# Nanobody binder for a putative ACE2 domain from Pentapetalae

A lysine beside a glutamate is the most distinctive feature of this site: a positive charge on a helical surface that otherwise offers acids, polar groups and a patch of aromatic rings. The target is annotated as putative angiotensin-converting enzyme 2 from Pentapetalae, and the sequence may be only one domain of it. The binder is a nanobody, which reaches the target through its three variable loops.

Target sequence: MGEPSSSSSSSSASYIHMVQHLIEKCLIFHMTKEECMEALSKHANIKPVITSTVWKELEKENKEFFEAYAKSKSKDERMSEEETNQMLQKIISDSSKGSTND

Starting nanobody: EVQLQASGGGLVQAGGSLRLSCAASRSDIIVISMGWYRQAPGKQRELVASISYGGTTNYPDSVKGRFAISRDNAENTVYLQMNSLKPEDTAVYYCNTKALFYGEFWGQGTQVTVSS

Folding the sequences together gives this model.
Amino acid sequence: MGEPSSSSSSSSASYIHMVQHLIEKCLIFHMTKEECMEALSKHANIKPVITSTVWKELEKENKEFFEAYAKSKSKDERMSEEETNQMLQKIISDSSKGSTND
Amino acid sequence: EVQLQASGGGLVQAGGSLRLSCAASRSDIIVISMGWYRQAPGKQRELVASISYGGTTNYPDSVKGRFAISRDNAENTVYLQMNSLKPEDTAVYYCNTKALFYGEFWGQGTQVTVSS
């Protein structure tokens, strides 16, 4: 929205933590990086460059997982785009409803 | 918070078999790796088997060929098939997970006792 102050790292860490959790849900739904970037941009108003940056850091720290994840891309069984979007919207709504950030 | 529930331990005769299972309380998280460790009285906890998300396994020589680890990624559950058990396998067996974002978690342990 406006420019939150860049005073402490706590608000930036909280935002990145939220993006990480949303990416995890995209992974559970077998989404590609590009699909995740589009979905978070469309439904959570997250700039694709932020999603891409966080995704790349996760790949760097978890190379074996992401290699295996990419190979499981026979995605004939993926959820429909609408099912995926509804699940993301529910997760975003539930997390804003007072789920505490630990 | 992720909780791990292990089961399947018990008393068995030497040469026998047991199958341990361990389920995470949540299936809506990504688990990078899962494993089993054991600790006998007076000894340090030691790795028994580990398995990555992609199915790569690792075993110490003391159990290789006798124990087999497997996992169910949809239910975040790990299994340990233990064959040709020896009295030296007697220990408390702990399951362990490493989650992508939530760090490492340990189960409460299940006793395995192998009588001669």

Both chains are numbered sequentially, so nanobody positions do not follow an antibody numbering scheme. All structures and effects here are computed, not measured in an experiment.

The lysine is the target's K25. In the starting model, the binder's D28 forms a salt bridge with it, and the backbone of D28 hydrogen-bonds to it as well. Binder R26, also positive, sits close to the same lysine. Next door in the first loop, I30 packs against the target's E24, L27, I28 and F65, and its backbone hydrogen-bonds to E24. I32 lies against N62 and F65. The second loop adds Y53, on F65. The third brings L100 to N62, F101 to Q20, E24 and L58, and Y102 to H21 and E24, with hydrogen bonds to both.

Each variant below changes three binder residues of the running best, the design that later variants must beat.

## 1. S52Y, Y53T, Y102L

If S52Y, Y53T and Y102L are made together, binding to the target is likely to be far poorer than with the starting design, which stays the running best. S52 has no steady contact to lose, but Y53 packs on the target's F65, and Y102 hydrogen-bonds to H21 and E24. The model finds no reliable placement for the variant, so its new contacts are unknown. One plausible factor is that leucine at 102 cannot hydrogen-bond through its side chain as tyrosine does.

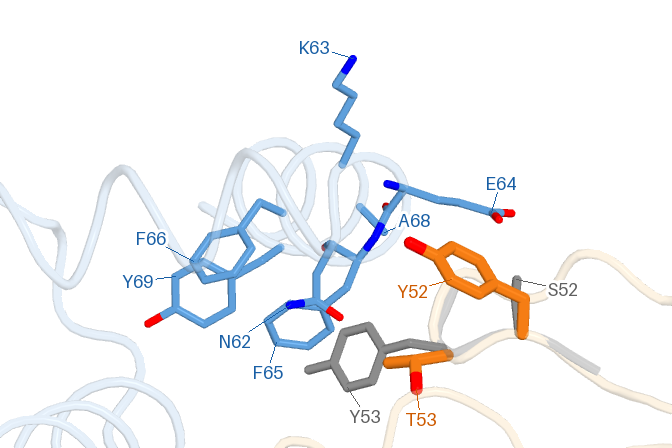
Close-up of S52Y and Y53T, with the variant laid onto the earlier design's pose: old side chains gray, new ones orange, and target residues including E64, F65 and A68 blue. In every panel, a dashed line is a polar contact in that particular model; the discussion ignores those that don't recur across predictions.

## 2. D28Q, I29L, L100A

Scoring D28Q, I29L and L100A suggests far poorer binding to the target, and none of the three is carried forward. In the running best, D28 pairs with the target's K25, I29 packs on E24, and L100 rests against N62. Once again the prediction does not settle on a pose. Glutamine is neutral, so the loss of the charge pair with K25 probably contributes, though the other two mutations may matter as well.

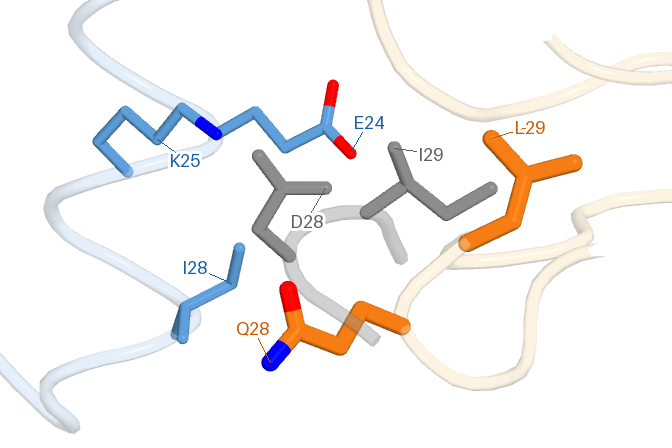
Close-up of D28Q and I29L, with the target's E24, K25 and I28.

## 3. T56K, L100Y, Y102N

Under T56K, L100Y and Y102N, predicted binding to the target is far worse, so the starting design remains the running best. T56 has no steady contact. L100 packs on the target's N62, while Y102 packs on H21 and bonds to both H21 and E24. No dependable interface emerges for the variant. Asparagine is polar but much smaller than tyrosine and has no ring, which may leave the H21 and E24 side of the site poorly filled.

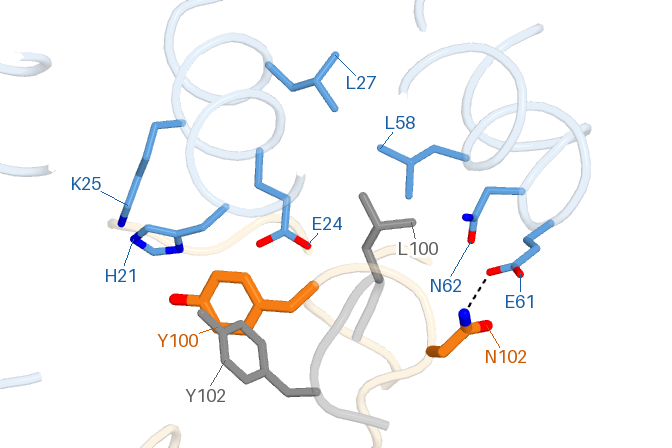
Close-up of L100Y and Y102N, with target residues including H21, E24, L58 and N62.

## 4. I30V, T56I, Y102H

If I30V, T56I and Y102H are made, binding to the target is likely to be better. All three mutations enter the running best. V30 keeps every contact of I30: the backbone bond to the target's E24 and the packing on E24, L27, I28 and F65. I56 now packs on E64, where T56 had no steady contact. H102 keeps a hydrogen bond to E24 but gives up H21. Y53, itself unchanged, adds A68 and Y69 to its contact with F65. Histidine is smaller than tyrosine yet still polar, which fits the surviving bond to E24. The gain belongs to the set, since no mutation is tested alone.

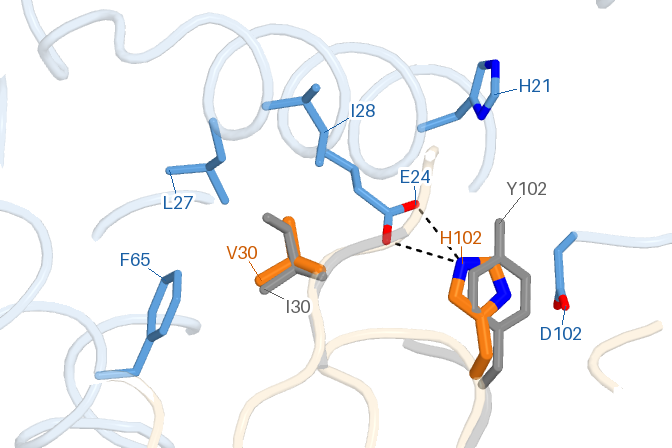
Close-up of I30V and Y102H, with target residues including H21, E24, L27 and F65.

## 5. D28E, I29E, I32V

Scoring D28E, I29E and I32V suggests far poorer binding to the target, and the running best keeps D28, I29 and I32. E28 retains the salt bridge with the target's K25 but loses the backbone hydrogen bond. E29 touches E24 and I28 only lightly, as I29 does. V32 stays on F65 but lets go of N62. Elsewhere, H102 loses its bond to E24, while L100 gains contact with F66. A likely problem is I29E, which brings a negative charge near the negative E24.

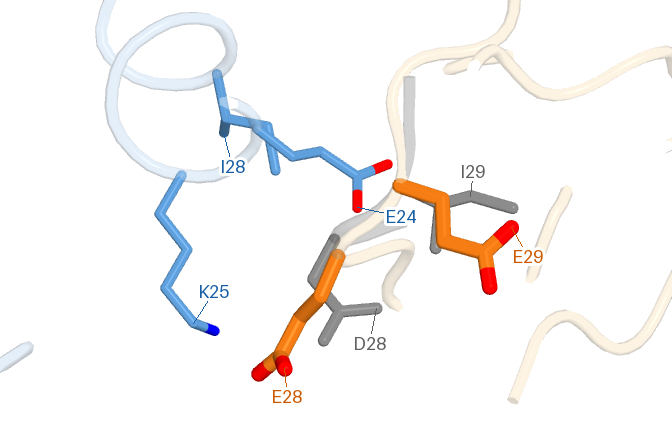
Close-up of D28E and I29E, with the target's E24, K25 and I28.

## 6. L100F, F101L, H102F

Under L100F, F101L and H102F, predicted binding to the target is far worse, and the third loop of the running best is left as it was. There, L100 packs on the target's N62, F101 on Q20, E24 and L58, and H102 hydrogen-bonds to E24. The model cannot place the variant with any assurance. Phenylalanine at 102 has no polar group in its side chain, so the E24 bond cannot be kept that way; this may be part of the cost.

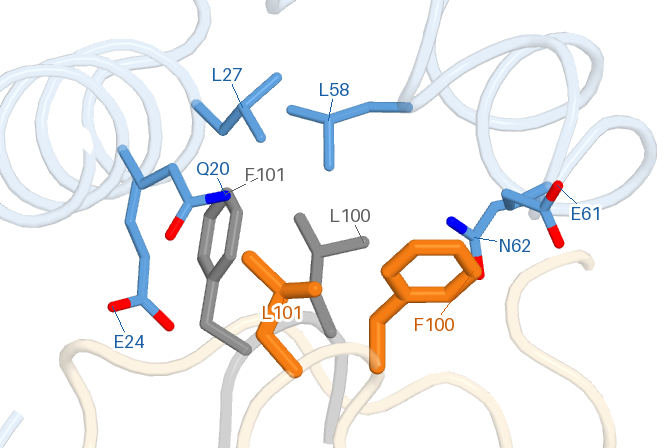
Close-up of L100F and F101L, with the variant laid onto the earlier design's pose and target residues including Q20, E24, L58 and N62.

## 7. I29N, V30Y, L100T

If I29N, V30Y and L100T are made, binding to the target is likely to be far poorer, and the running best does not change. I29 makes only light contact with the target's E24 and I28, and L100 packs on N62. V30 is the more embedded residue, against E24, L27, I28 and F65. The variant gets no trustworthy pose. Tyrosine is far bulkier than valine and may not fit among those neighbours.

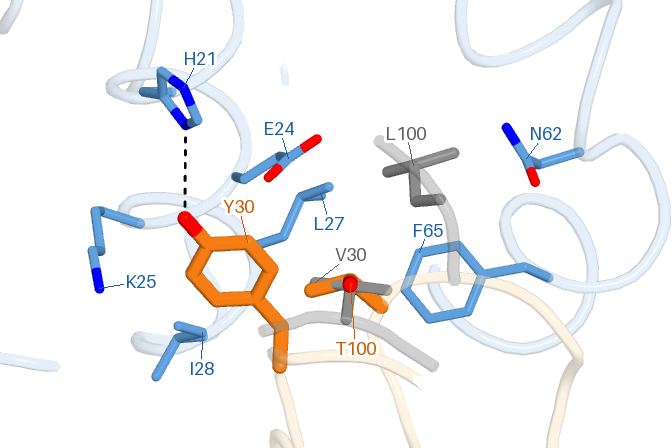
Close-up of V30Y and L100T, with target residues including E24, L27, I28, N62 and F65.

## 8. V31F, I32T, H102D

Scoring V31F, I32T and H102D suggests far poorer binding to the target, so V31, I32 and H102 stay in the running best. Position 31 has no steady contact before or after. T32 still packs on the target's F65 but loses N62. D102 drops the hydrogen bond to E24 and only grazes H21, and Y53 loses A68 and Y69. The negative charge of aspartate near E24 probably works against the interface at position 102.

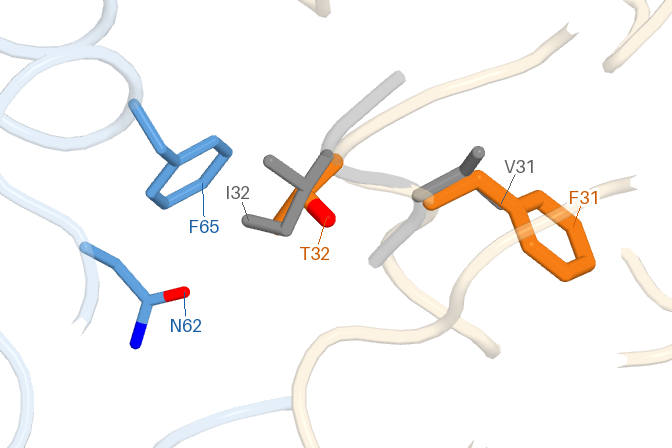
Close-up of I32T and V31F, with the target's N62 and F65.

## 9. I32W, F101W, H102S

Under I32W, F101W and H102S, predicted binding to the target is far worse, and all three mutations are dropped. In the running best, I32 packs on the target's N62 and F65, F101 on Q20, E24 and L58, and H102 bonds to E24. For the variant, no convincing arrangement is found. Two tryptophans add a good deal of bulk, which may be more than this surface accommodates.

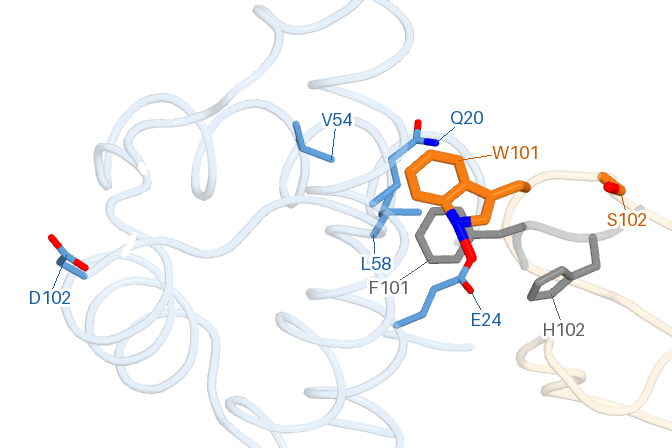
Close-up of F101W and H102S, with target residues including Q20, E24 and L58.

## 10. I29V, I32V, Y53F

If I29V, I32V and Y53F are made, binding to the target is likely to be poorer, so the running best stands. The interface itself survives. V29 keeps the light contact with the target's E24 and I28. V32 holds F65 but misses N62, and F53 holds F65 and A68 but misses Y69. Valine is smaller than isoleucine, which is consistent with the lost N62 contact.

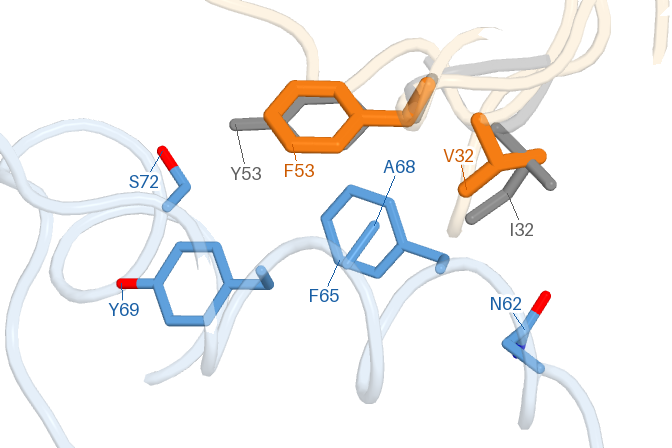
Close-up of Y53F and I32V, with target residues including N62, F65, A68 and Y69.

## 11. D28E, S52T, L100F

Scoring D28E, S52T and L100F suggests far poorer binding to the target, and none of these changes is kept. Yet many contacts look good. E28 preserves both the salt bridge and the backbone bond to the target's K25. T52 keeps the hydrogen bond that S52 makes to E64 and also packs on it. F100 spreads from N62 alone to L27, L58, N62, F65 and F66. Meanwhile V30 loses I28, I32 loses F65, and Y53 loses A68. The large ring at 100 may be crowding its neighbours out of their places.

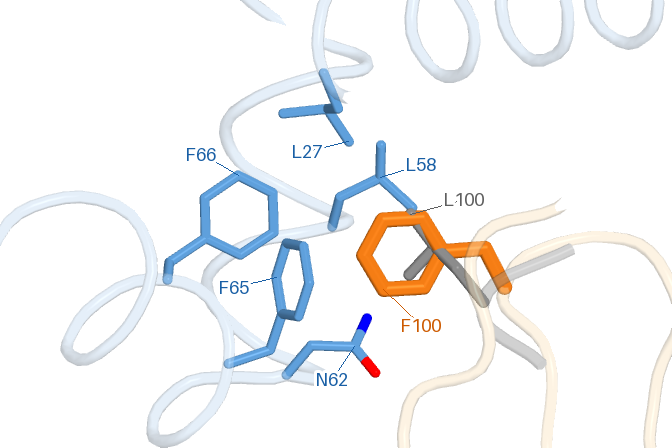
Close-up of L100F, with the target's L27, L58, N62, F65 and F66.

## 12. S33E, I56T, F101L

Under S33E, I56T and F101L, predicted binding to the target is better, and the running best takes on all three. E33, like S33, has no steady contact. T56 restores the starting residue and touches the target's E64 only lightly, where I56 packed on it. L101 keeps Q20 and E24, trades L58 for H21, and is smaller than F101. Y53 loses A68 and Y69. The contacts do not explain the improvement. F101L also appears in the far poorer set with L100F and H102F, so its effect may depend on its companions.

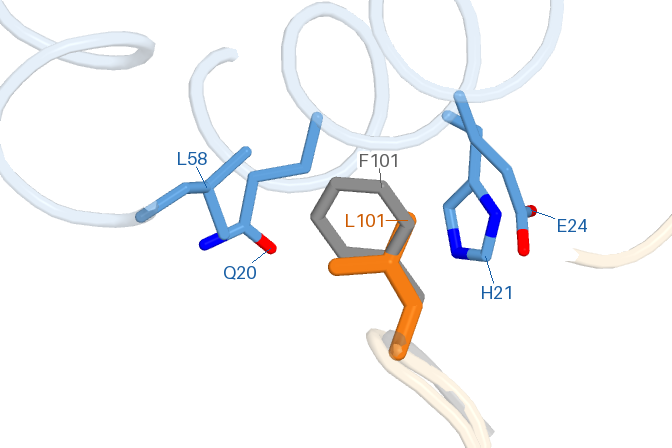
Close-up of F101L, with the target's Q20, H21, E24 and L58.

## 13. I29V, V30A, Y53S

If I29V, V30A and Y53S are made, binding to the target is likely to be far poorer, and the running best is retained. V29 keeps its slight contact with the target's E24 and I28, and S53 still packs on F65. A30 holds the backbone bond to E24 and packs on that residue, but loses L27, I28 and F65. I32 also loses N62. Alanine is probably too small to fill the space that valine occupies.

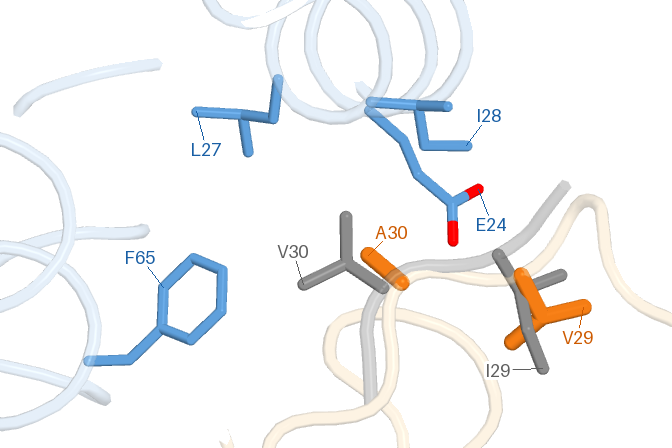
Close-up of V30A and I29V, with the target's E24, L27, I28 and F65.

## 14. S52T, L100Q, L101Q

Scoring S52T, L100Q and L101Q suggests far poorer binding to the target, so S52, L100 and L101 remain. S52 touches the target's E64 lightly, L100 packs on N62, and L101 packs on Q20, H21 and E24. The model gives no dependable pose for the variant. Exchanging two nonpolar leucines for polar glutamines may weaken the packing of the third loop.

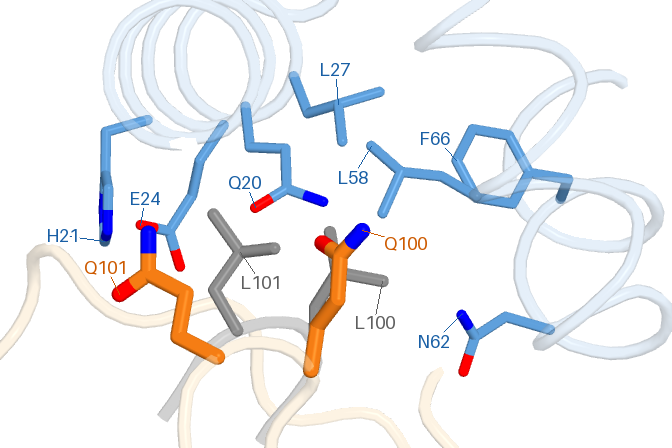
Close-up of L101Q and L100Q, with the variant laid onto the earlier design's pose and target residues including Q20, H21, E24 and N62.

## 15. V31I, S52T, A99S

Under V31I, S52T and A99S, predicted binding to the target is better, and the set joins the running best. Positions 31 and 99 have no steady contact before or after. T52 hydrogen-bonds to the target's E64 and packs on it, where S52 made only light contact, and Y53 regains A68. Threonine keeps the hydroxyl of serine and adds a methyl group, which suits both contacts. This is the likeliest source of the gain, but the set does not isolate it.

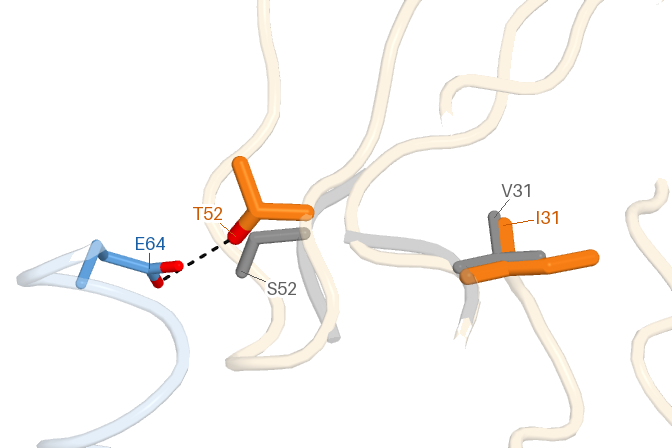
Close-up of S52T and V31I, with the target's E64.

## 16. V30K, G55A, L101W

If V30K, G55A and L101W are made, binding to the target is likely to be far poorer, and the running best is unaltered. V30 packs on the target's E24, L27, I28 and F65, and L101 on Q20, H21 and E24; G55 has no steady contact. The variant's pose is too uncertain to read. Lysine would put a charge beside the nonpolar L27, I28 and F65, a probable penalty.

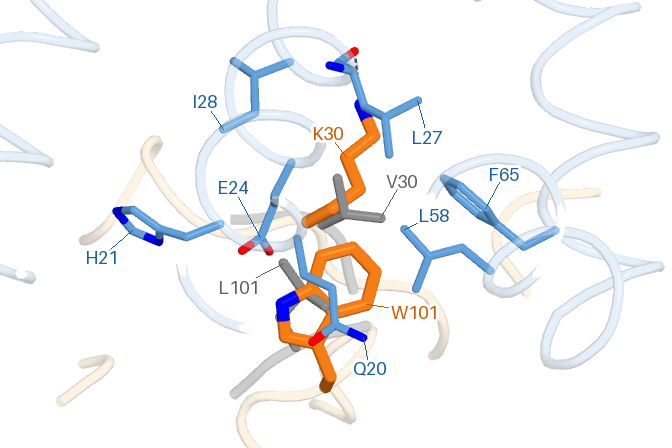
Close-up of V30K and L101W, with target residues including E24, L27, I28, L58 and F65.

## 17. D28T, I29T, V30I

Scoring D28T, I29T and V30I suggests poorer binding to the target, so D28, I29 and V30 are kept. T28 retains the backbone hydrogen bond to the target's K25 but not the salt bridge. T29 makes the same faint contact with E24 and I28 as I29, and I30 reproduces every contact of V30. R26 no longer sits close to K25, which removes a like-charge clash. Even so, the neutral threonine cannot pair with K25, and that loss is the likeliest reason.

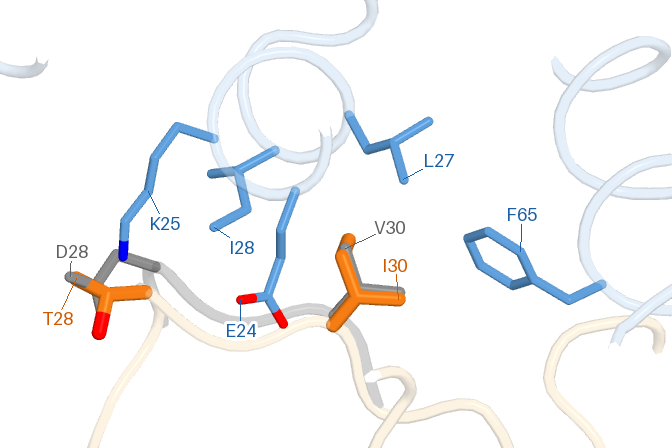
Close-up of V30I and D28T, with target residues including E24, K25, I28 and F65.

## The final design

The best design overall is the running best left by V31I, S52T and A99S, and its predicted binding is far better than that of the starting nanobody. It differs from the start by I30V, V31I, S33E, S52T, A99S, F101L and Y102H.

Final nanobody: EVQLQASGGGLVQAGGSLRLSCAASRSDIVIIEMGWYRQAPGKQRELVASITYGGTTNYPDSVKGRFAISRDNAENTVYLQMNSLKPEDTAVYYCNTKSLLHGEFWGQGTQVTVSS

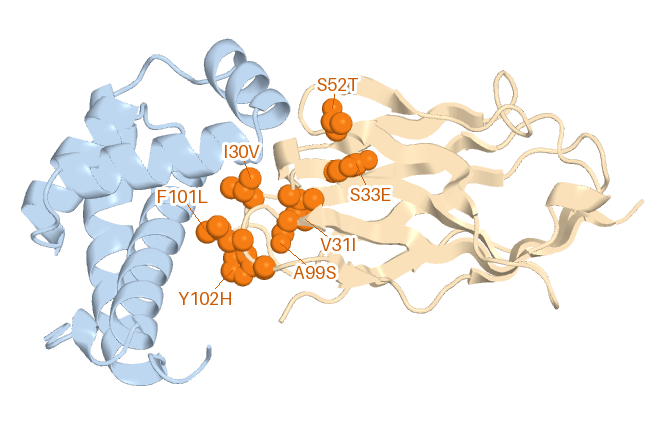
The whole final complex, target pale blue and binder pale orange, with the side chains that differ from the start shown as orange spheres.

## What this target wants from a binder

The predictions favor a negative charge facing the target's K25, and specifically aspartate at binder position 28. Glutamine, threonine and glutamate there all come with poorer predictions, even where glutamate keeps the salt bridge.

Position 30 wants a mid-sized, branched, nonpolar side chain against L27, I28 and F65. Valine and isoleucine make the same contacts, while sets with alanine, tyrosine or lysine fare far worse. Isoleucine is the safer choice at 29 and 32: every set that replaces either one loses, and valine or threonine at 32 gives up N62.

In the second loop, threonine at 52 suits E64, and tyrosine at 53 suits the patch around F65 and A68. In the third, leucine is favored at 100, beside N62; both larger and smaller replacements accompany losses, and extra contacts from phenylalanine do not help. Leucine also serves at 101, where tryptophan and glutamine appear only in losing sets. Histidine at 102 keeps a bond to E24, so acidic or purely nonpolar side chains are best avoided there.

These lessons carry some doubt, because mutations always came in threes. The parts played by E33, I31 and S99, which have no steady contact, remain unclear. R26, close to the like-charged K25, is never varied, and so remains an open question.